Mutating an Antibody Against a Helical Site on a Geminocystis Acetyltransferase

A lone tyrosine, the only one in the target sequence, lay among glutamates and hydrophobic side chains on a largely helical surface. The target was an acetyltransferase from an unclassified Geminocystis, or possibly one domain of it, and the binder was an antibody Fv.

Target sequence: MSEVVNKEASKAEIEEIILEMEQYRERLVNDILQMGKKIKLSQKAVDKNITEHPEIAKIDAILEHLRSQ

Starting design: VH: QVQLVQSGAEVKKPGSSVKVSCKASGGYFEALQISWVRQAPGQGLEWMGWIMAFSGRTNYAQKFQGRVIITADESSNTAYMELNSLKSEDTAVYYCAKNSFYDYSSPDSQFIGTITIWGQGTMVTVSS VL: DIVLTQTPLSLPVSLGDQASISCRSSQSLLHSGGTSVLHWYLQKPGQSPKLLIYKASNRYSGVPDRFSGSGSGTDFTLKISRVEAEDLGVYFCSQSLQDYEYTFGAGTKLELK

All structures and outcomes here came from computed models assessed at the interface, and none was measured. Antibody residues carry H: (heavy) or L: (light) and are numbered sequentially along each chain; target residues have no prefix.

At the start, H:M52 and H:F54 of CDR-H2 rested against that tyrosine, Y24, while H:S55 and H:R57 engaged E55. H:Y28 of CDR-H1 covered I17, I62, H65 and L66, and CDR-H3 ran along E16, L19, E20 and Q23. Each step was compared with the working design, the best one up to that point.

Step 1. H:F101->L and H:Q110->G changed CDR-H3, where the phenylalanine had only grazed E20 and Q23 and the glutamine had made a backbone hydrogen bond to Q23. Predicted affinity increased, and both mutations entered the working design. H:L101 lay against E20 and Y24 with a backbone hydrogen bond to E20, and H:D103 gained a backbone bond to Q23 as H:G110 lost its own. The smaller side chains may have let the loop settle closer to the helix.

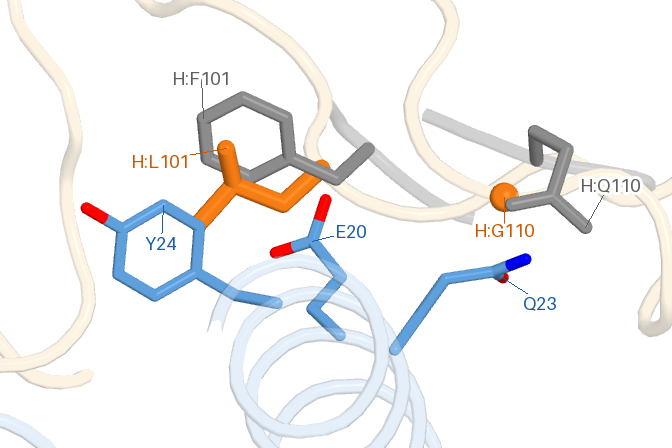
H:F101->L and H:Q110->G beside E20, Q23 and Y24, with old side chains in gray, new ones in orange and target residues in blue. In every panel, a dashed line is a polar contact in that particular model; the discussion ignores those that don't recur across predictions.

Step 2. H:G27->W replaced a CDR-H1 glycine that skimmed N6 and I17, while H:L101->K replaced the leucine against E20 and Y24. The calculation strongly disfavored the pair, which was discarded. No reliable binding arrangement emerged, so contacts could not explain the loss. A bulky ring in place of glycine and a charge in place of leucine were both plausible causes.

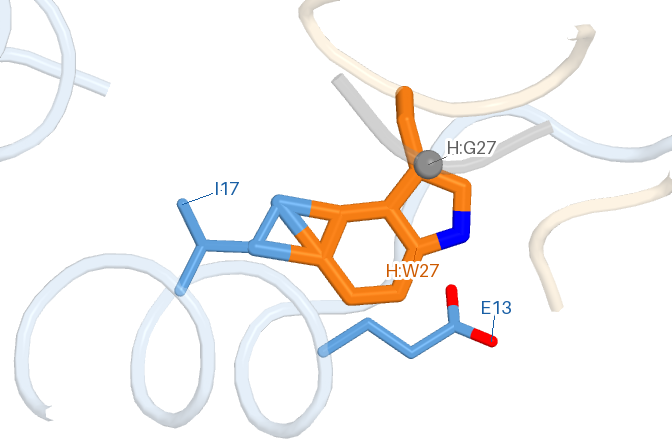
H:G27->W shown with E13 and I17.

Step 3. H:L101->Y revisited the position against E20 and Y24, together with H:S109->L at a serine that brushed Q23. These were expected to hurt, and neither was kept. Both new residues made the same contacts as the old, leaving the result unexplained, although an aromatic ring may have fitted position 101 less well than leucine.

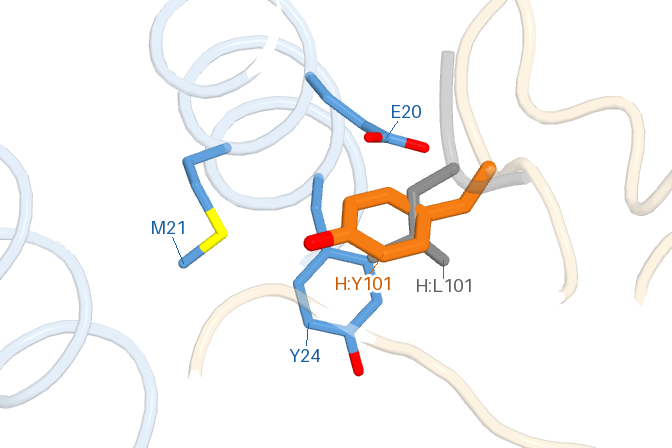
H:L101->Y shown with E20, M21 and Y24.

Step 4. H:Y28->G removed the ring covering I17, I62, H65 and L66. With it came H:G110->M, marginally in reach of Q23, and L:Q98->R, at a CDR-L3 glutamine hydrogen-bonded to the target's D31. Predicted affinity decreased sharply, and the working design stood. The variant could not be placed with confidence. Uncovering a largely hydrophobic patch was a likely cost, though the other mutations may have contributed.

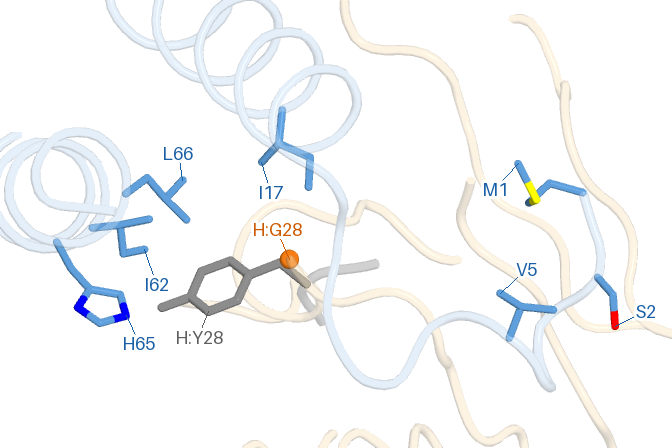
H:Y28->G shown with target residues including I17, I62, H65 and L66.

Step 5. H:Y102->R replaced a CDR-H3 ring lying on L19, E20 and Q23, and L:D99->P changed a CDR-L3 residue with no lasting target contact. The pair was expected to enhance affinity and was carried forward. H:R102 lay along E16, L19 and E20 and formed a salt bridge with E16, while H:E30 gained a hydrogen bond to the backbone of S2. Arginine plausibly suited this acidic stretch by combining a long nonpolar stem with a positive tip. L:P99 made no contact, but could have acted indirectly.

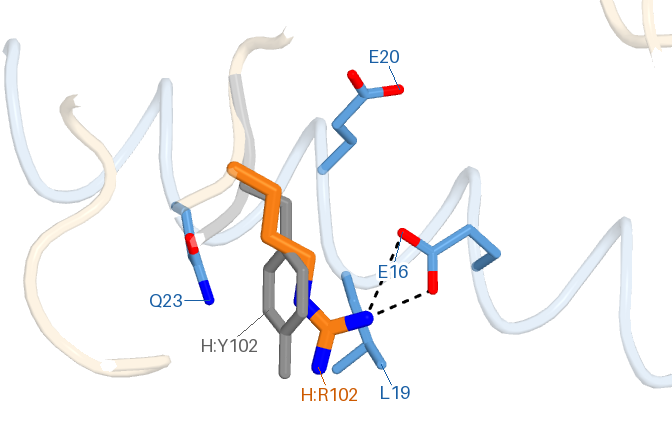
H:Y102->R shown with E16, L19, E20 and Q23.

Step 6. H:Y28->R altered the ring over I17, I62, H65 and L66, and H:F54->Y altered the one among M21, Y24, E55, K58, I59 and I62. H:D108->T changed a residue without persistent contact. The set was expected to reduce affinity greatly and was dropped. No dependable model of the complex resulted. Adding a charge and a hydroxyl at largely hydrophobic contacts may have been costly, since polar groups must shed water to be buried.

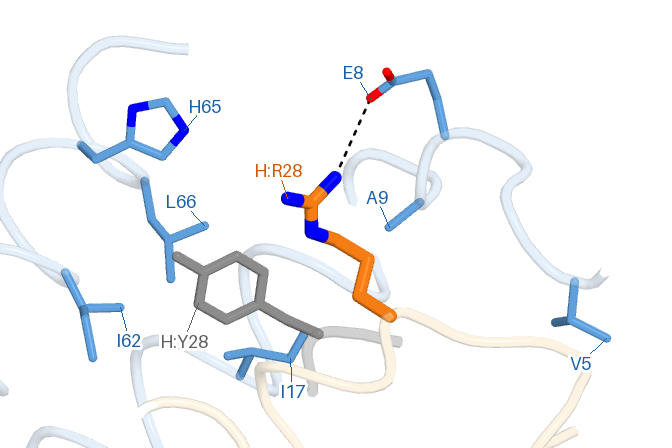
H:Y28->R shown with target residues including I17, I62, H65 and L66.

Step 7. H:E30->S shortened the CDR-H1 glutamate that touched and hydrogen-bonded to S2, and H:D108->S changed the noncontacting CDR-H3 aspartate. Predicted affinity was essentially unchanged, so the working design remained. H:S30 only skimmed I62, and H:S108 only skimmed Q23. The bond to S2, at the very end of the target chain, apparently mattered little.

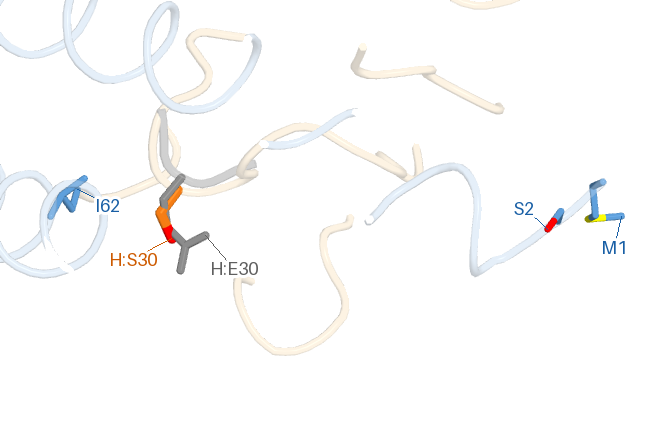
H:E30->S shown with M1, S2 and I62.

Step 8. H:E30->S again removed the side chain bound to S2, this time with L:H31->D and L:T35->N, at CDR-L1 positions with no regular target contact. The calculation favored the combination, and all three joined the working design. H:S30 again grazed I62 and the light-chain residues stayed off the target, but H:Y104 now lay against Q23 with a backbone hydrogen bond to it. Comparison with step 7 suggested that the light-chain pair helped indirectly, perhaps by repositioning CDR-H3.

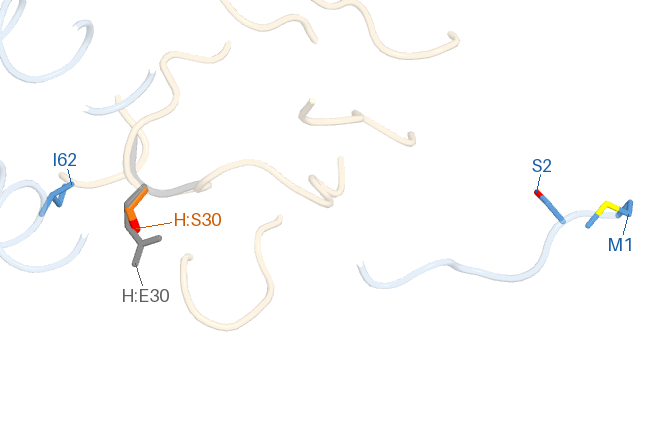
H:E30->S beside M1, S2 and I62.

Step 9. H:R57->K changed the arginine that bonded to Y24 and paired with E55. H:R102->L replaced the one bridging to E16, lying along L19 and E20 and bonding to Q23, and H:Y104->D replaced the ring on Q23. The calculation was about neutral, and none was adopted. H:K57 kept the E55 salt bridge, H:L102 still covered L19 and E20, and H:D104 kept the backbone bond to Q23. H:S109 gained a hydrogen bond to E16. These retained and added contacts may have offset the losses, suggesting that charge at position 102 was not essential.

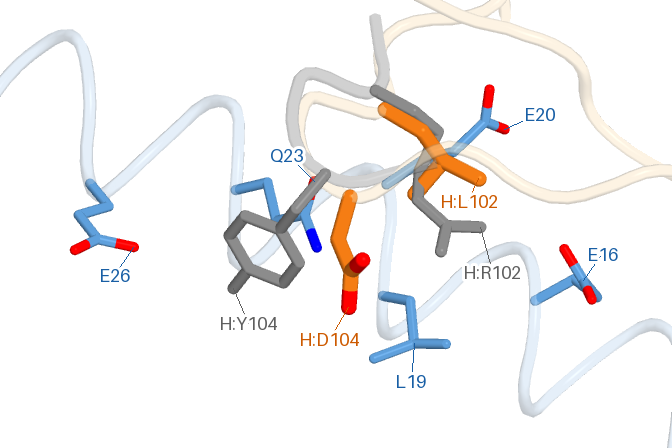
H:R102->L and H:Y104->D shown with E16, L19, E20, Q23 and E26.

Step 10. H:M52->I changed the methionine on Y24. H:L101->Y changed the leucine against E20 and Y24, whose backbone now bonded to both E20 and R27, and H:R102->S shortened the arginine spanning E16 to Q23. Predicted affinity decreased steeply, and the mutations were rejected. H:I52 and H:S102 hardly reached the target, and H:Y101 kept the packing without the backbone bonds. H:Y104 gained contact with R27, but it and H:D103 lost their bonds to Q23, and the H:D103 salt bridge to R27 vanished. CDR-H3 had probably loosened as a whole.

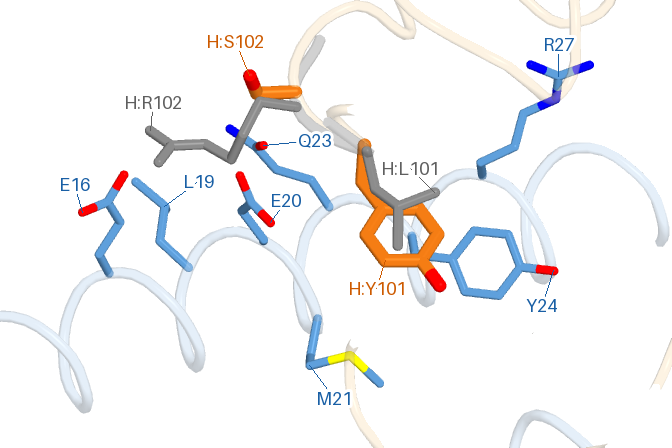
H:L101->Y and H:R102->S shown with target residues including E16, L19, E20, Q23, Y24 and R27.

Step 11. H:R57->L removed the charge paired with E55, H:L101->P changed the residue backbone-bonded to E20 and R27, and H:D103->N neutralized the aspartate paired with R27. The set was expected to hurt severely and was not kept. The binding geometry was too uncertain to read. Neither leucine nor asparagine can form a salt bridge, and proline lacks a backbone NH, so any of the three could have been responsible.

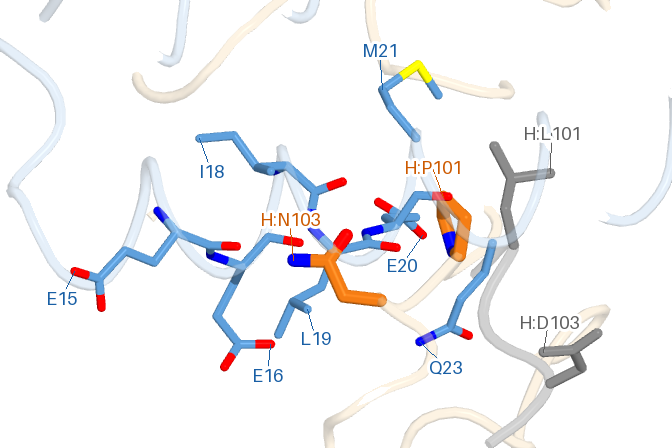
H:L101->P and H:D103->N, overlaid on the working design's pose, with target residues including E16, L19, E20 and Q23.

Step 12. H:G27->I enlarged the glycine near A9 and I17, H:Y28->T shrank the ring over I17, I62, H65 and L66, and H:S55->A removed a hydroxyl bonded to E55. They were disfavored by the calculation and set aside. H:I27 reached I17 and L66, but H:T28 merely brushed H65, and H:A55 touched E55 without bonding. The heavy chain's N-terminus gained contacts with N6, E8 and A9, while packing against M21, K58 and E55 thinned. The new contacts apparently did not make up for the lost ring and hydrogen bond.

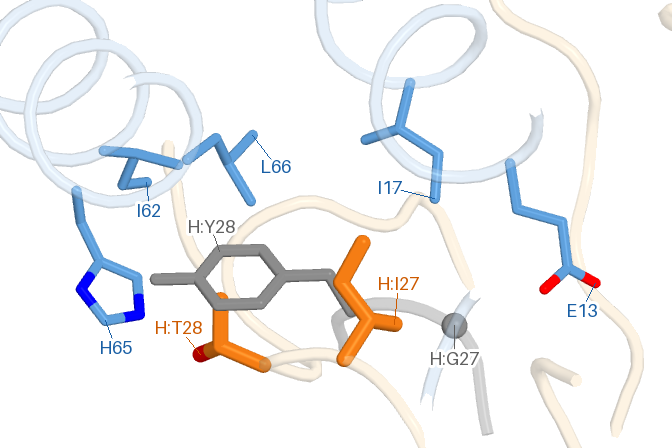
H:Y28->T and H:G27->I shown with E13, I17, I62, H65 and L66.

Step 13. H:G27->A added a methyl group near A9 and I17, and H:K98->P replaced the lysine at the base of CDR-H3 that paired with E20. A large decrease in affinity was predicted, and the working design was retained. Neither new residue held a target contact. H:R102 picked up a salt bridge to E20 but left L19, and the links from H:D103 to R27 and H:Y104 to Q23 disappeared. Proline may have distorted the loop as well as removing a charge, though the alanine could not be cleared.

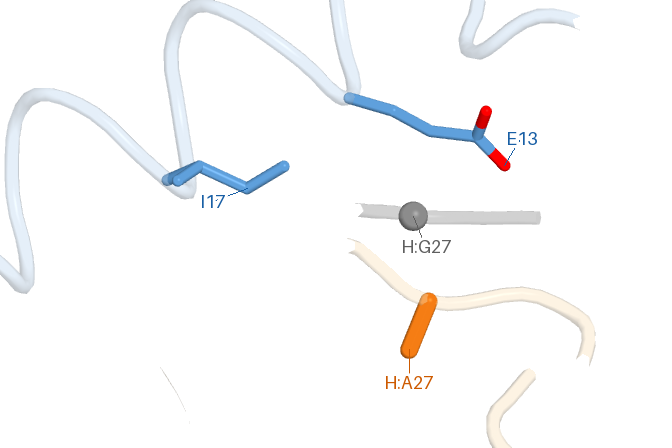
H:G27->A shown with E13 and I17.

Step 14. H:G56->D in CDR-H2 and L:N58->T in CDR-L2 changed residues that had no consistent contact with the target. Predicted affinity stayed about level, and neither was carried forward. The replacements also stayed clear of the target, which probably explained their tolerance.

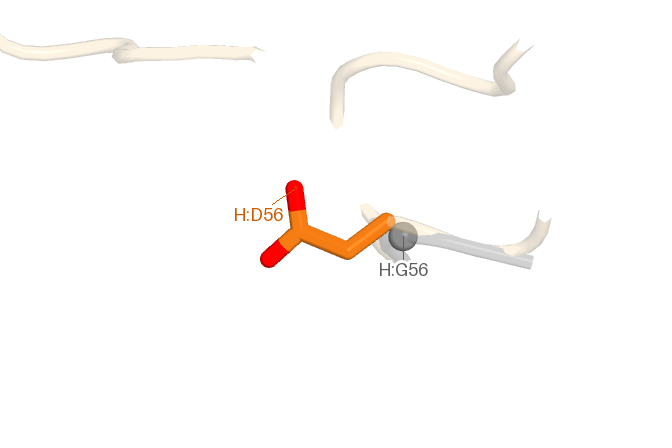
H:G56->D, with no target residue near enough to be drawn.

Step 15. H:F54->W enlarged the ring among Y24, E55, K58, I59 and I62, and H:I112->N replaced a CDR-H3 isoleucine resting on R27. The pair was expected to reduce affinity and was left out. H:W54 gained M21 and a hydrogen bond to E55 but lost K58 and I59, and H:S55 lost its own bond to E55. H:N112 left the target, and the H:D103 salt bridge to R27 broke. The larger ring may have sat less snugly, while the isoleucine may have helped hold R27 in place.

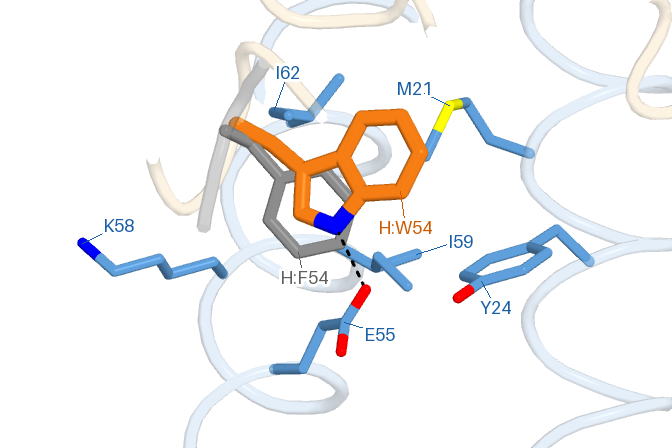
H:F54->W shown with M21, Y24, E55, K58, I59 and I62.

The best design overall came from step 8 and carried H:E30->S, H:F101->L, H:Y102->R, H:Q110->G, L:H31->D, L:T35->N and L:D99->P. Its predicted affinity was far above that of the start, and its interface was confidently modelled.

Final design: VH: QVQLVQSGAEVKKPGSSVKVSCKASGGYFSALQISWVRQAPGQGLEWMGWIMAFSGRTNYAQKFQGRVIITADESSNTAYMELNSLKSEDTAVYYCAKNSLRDYSSPDSGFIGTITIWGQGTMVTVSS VL: DIVLTQTPLSLPVSLGDQASISCRSSQSLLDSGGNSVLHWYLQKPGQSPKLLIYKASNRYSGVPDRFSGSGSGTDFTLKISRVEAEDLGVYFCSQSLQPYEYTFGAGTKLELK

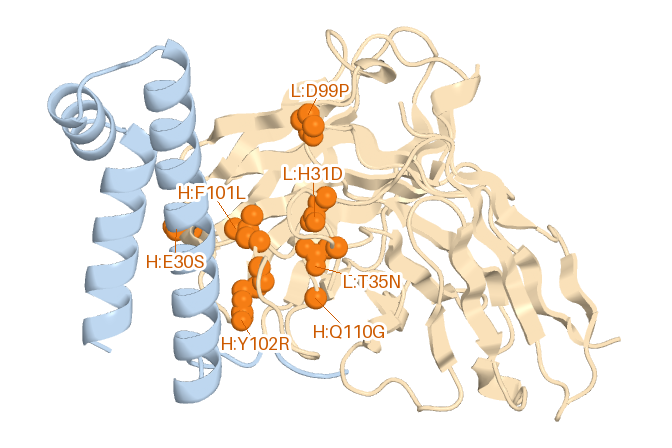
The final complex, with the target in pale blue, the antibody in pale orange and side chains that differ from the start as orange spheres.

With the caution that mutations were always tried in groups, the predictions favored an interface carried by the heavy chain. Its hydrophobic anchors were H:Y28 over I17, I62, H65 and L66, H:F54 between Y24 and the helix bearing I59 and I62, and H:M52 and H:L101 against Y24. Complementary charges surrounded them: H:K98 for E20, a positive residue at H:57 for E55, and H:D103 for R27. H:S55 added a hydroxyl for E55, and H:I112 supported R27. Position H:102 suited a side chain able to cover L19 and E20, either arginine, which also reached E16, or leucine.

The predictions disfavored sets that replaced H:Y28, H:F54 or H:L101, enlarged H:G27, cut H:102 down to serine, or put proline at H:98 or H:101. Above all, they favored keeping those anchors while CDR-H3 lay close enough to the helix for its backbone to hydrogen-bond with E20, Q23 and R27.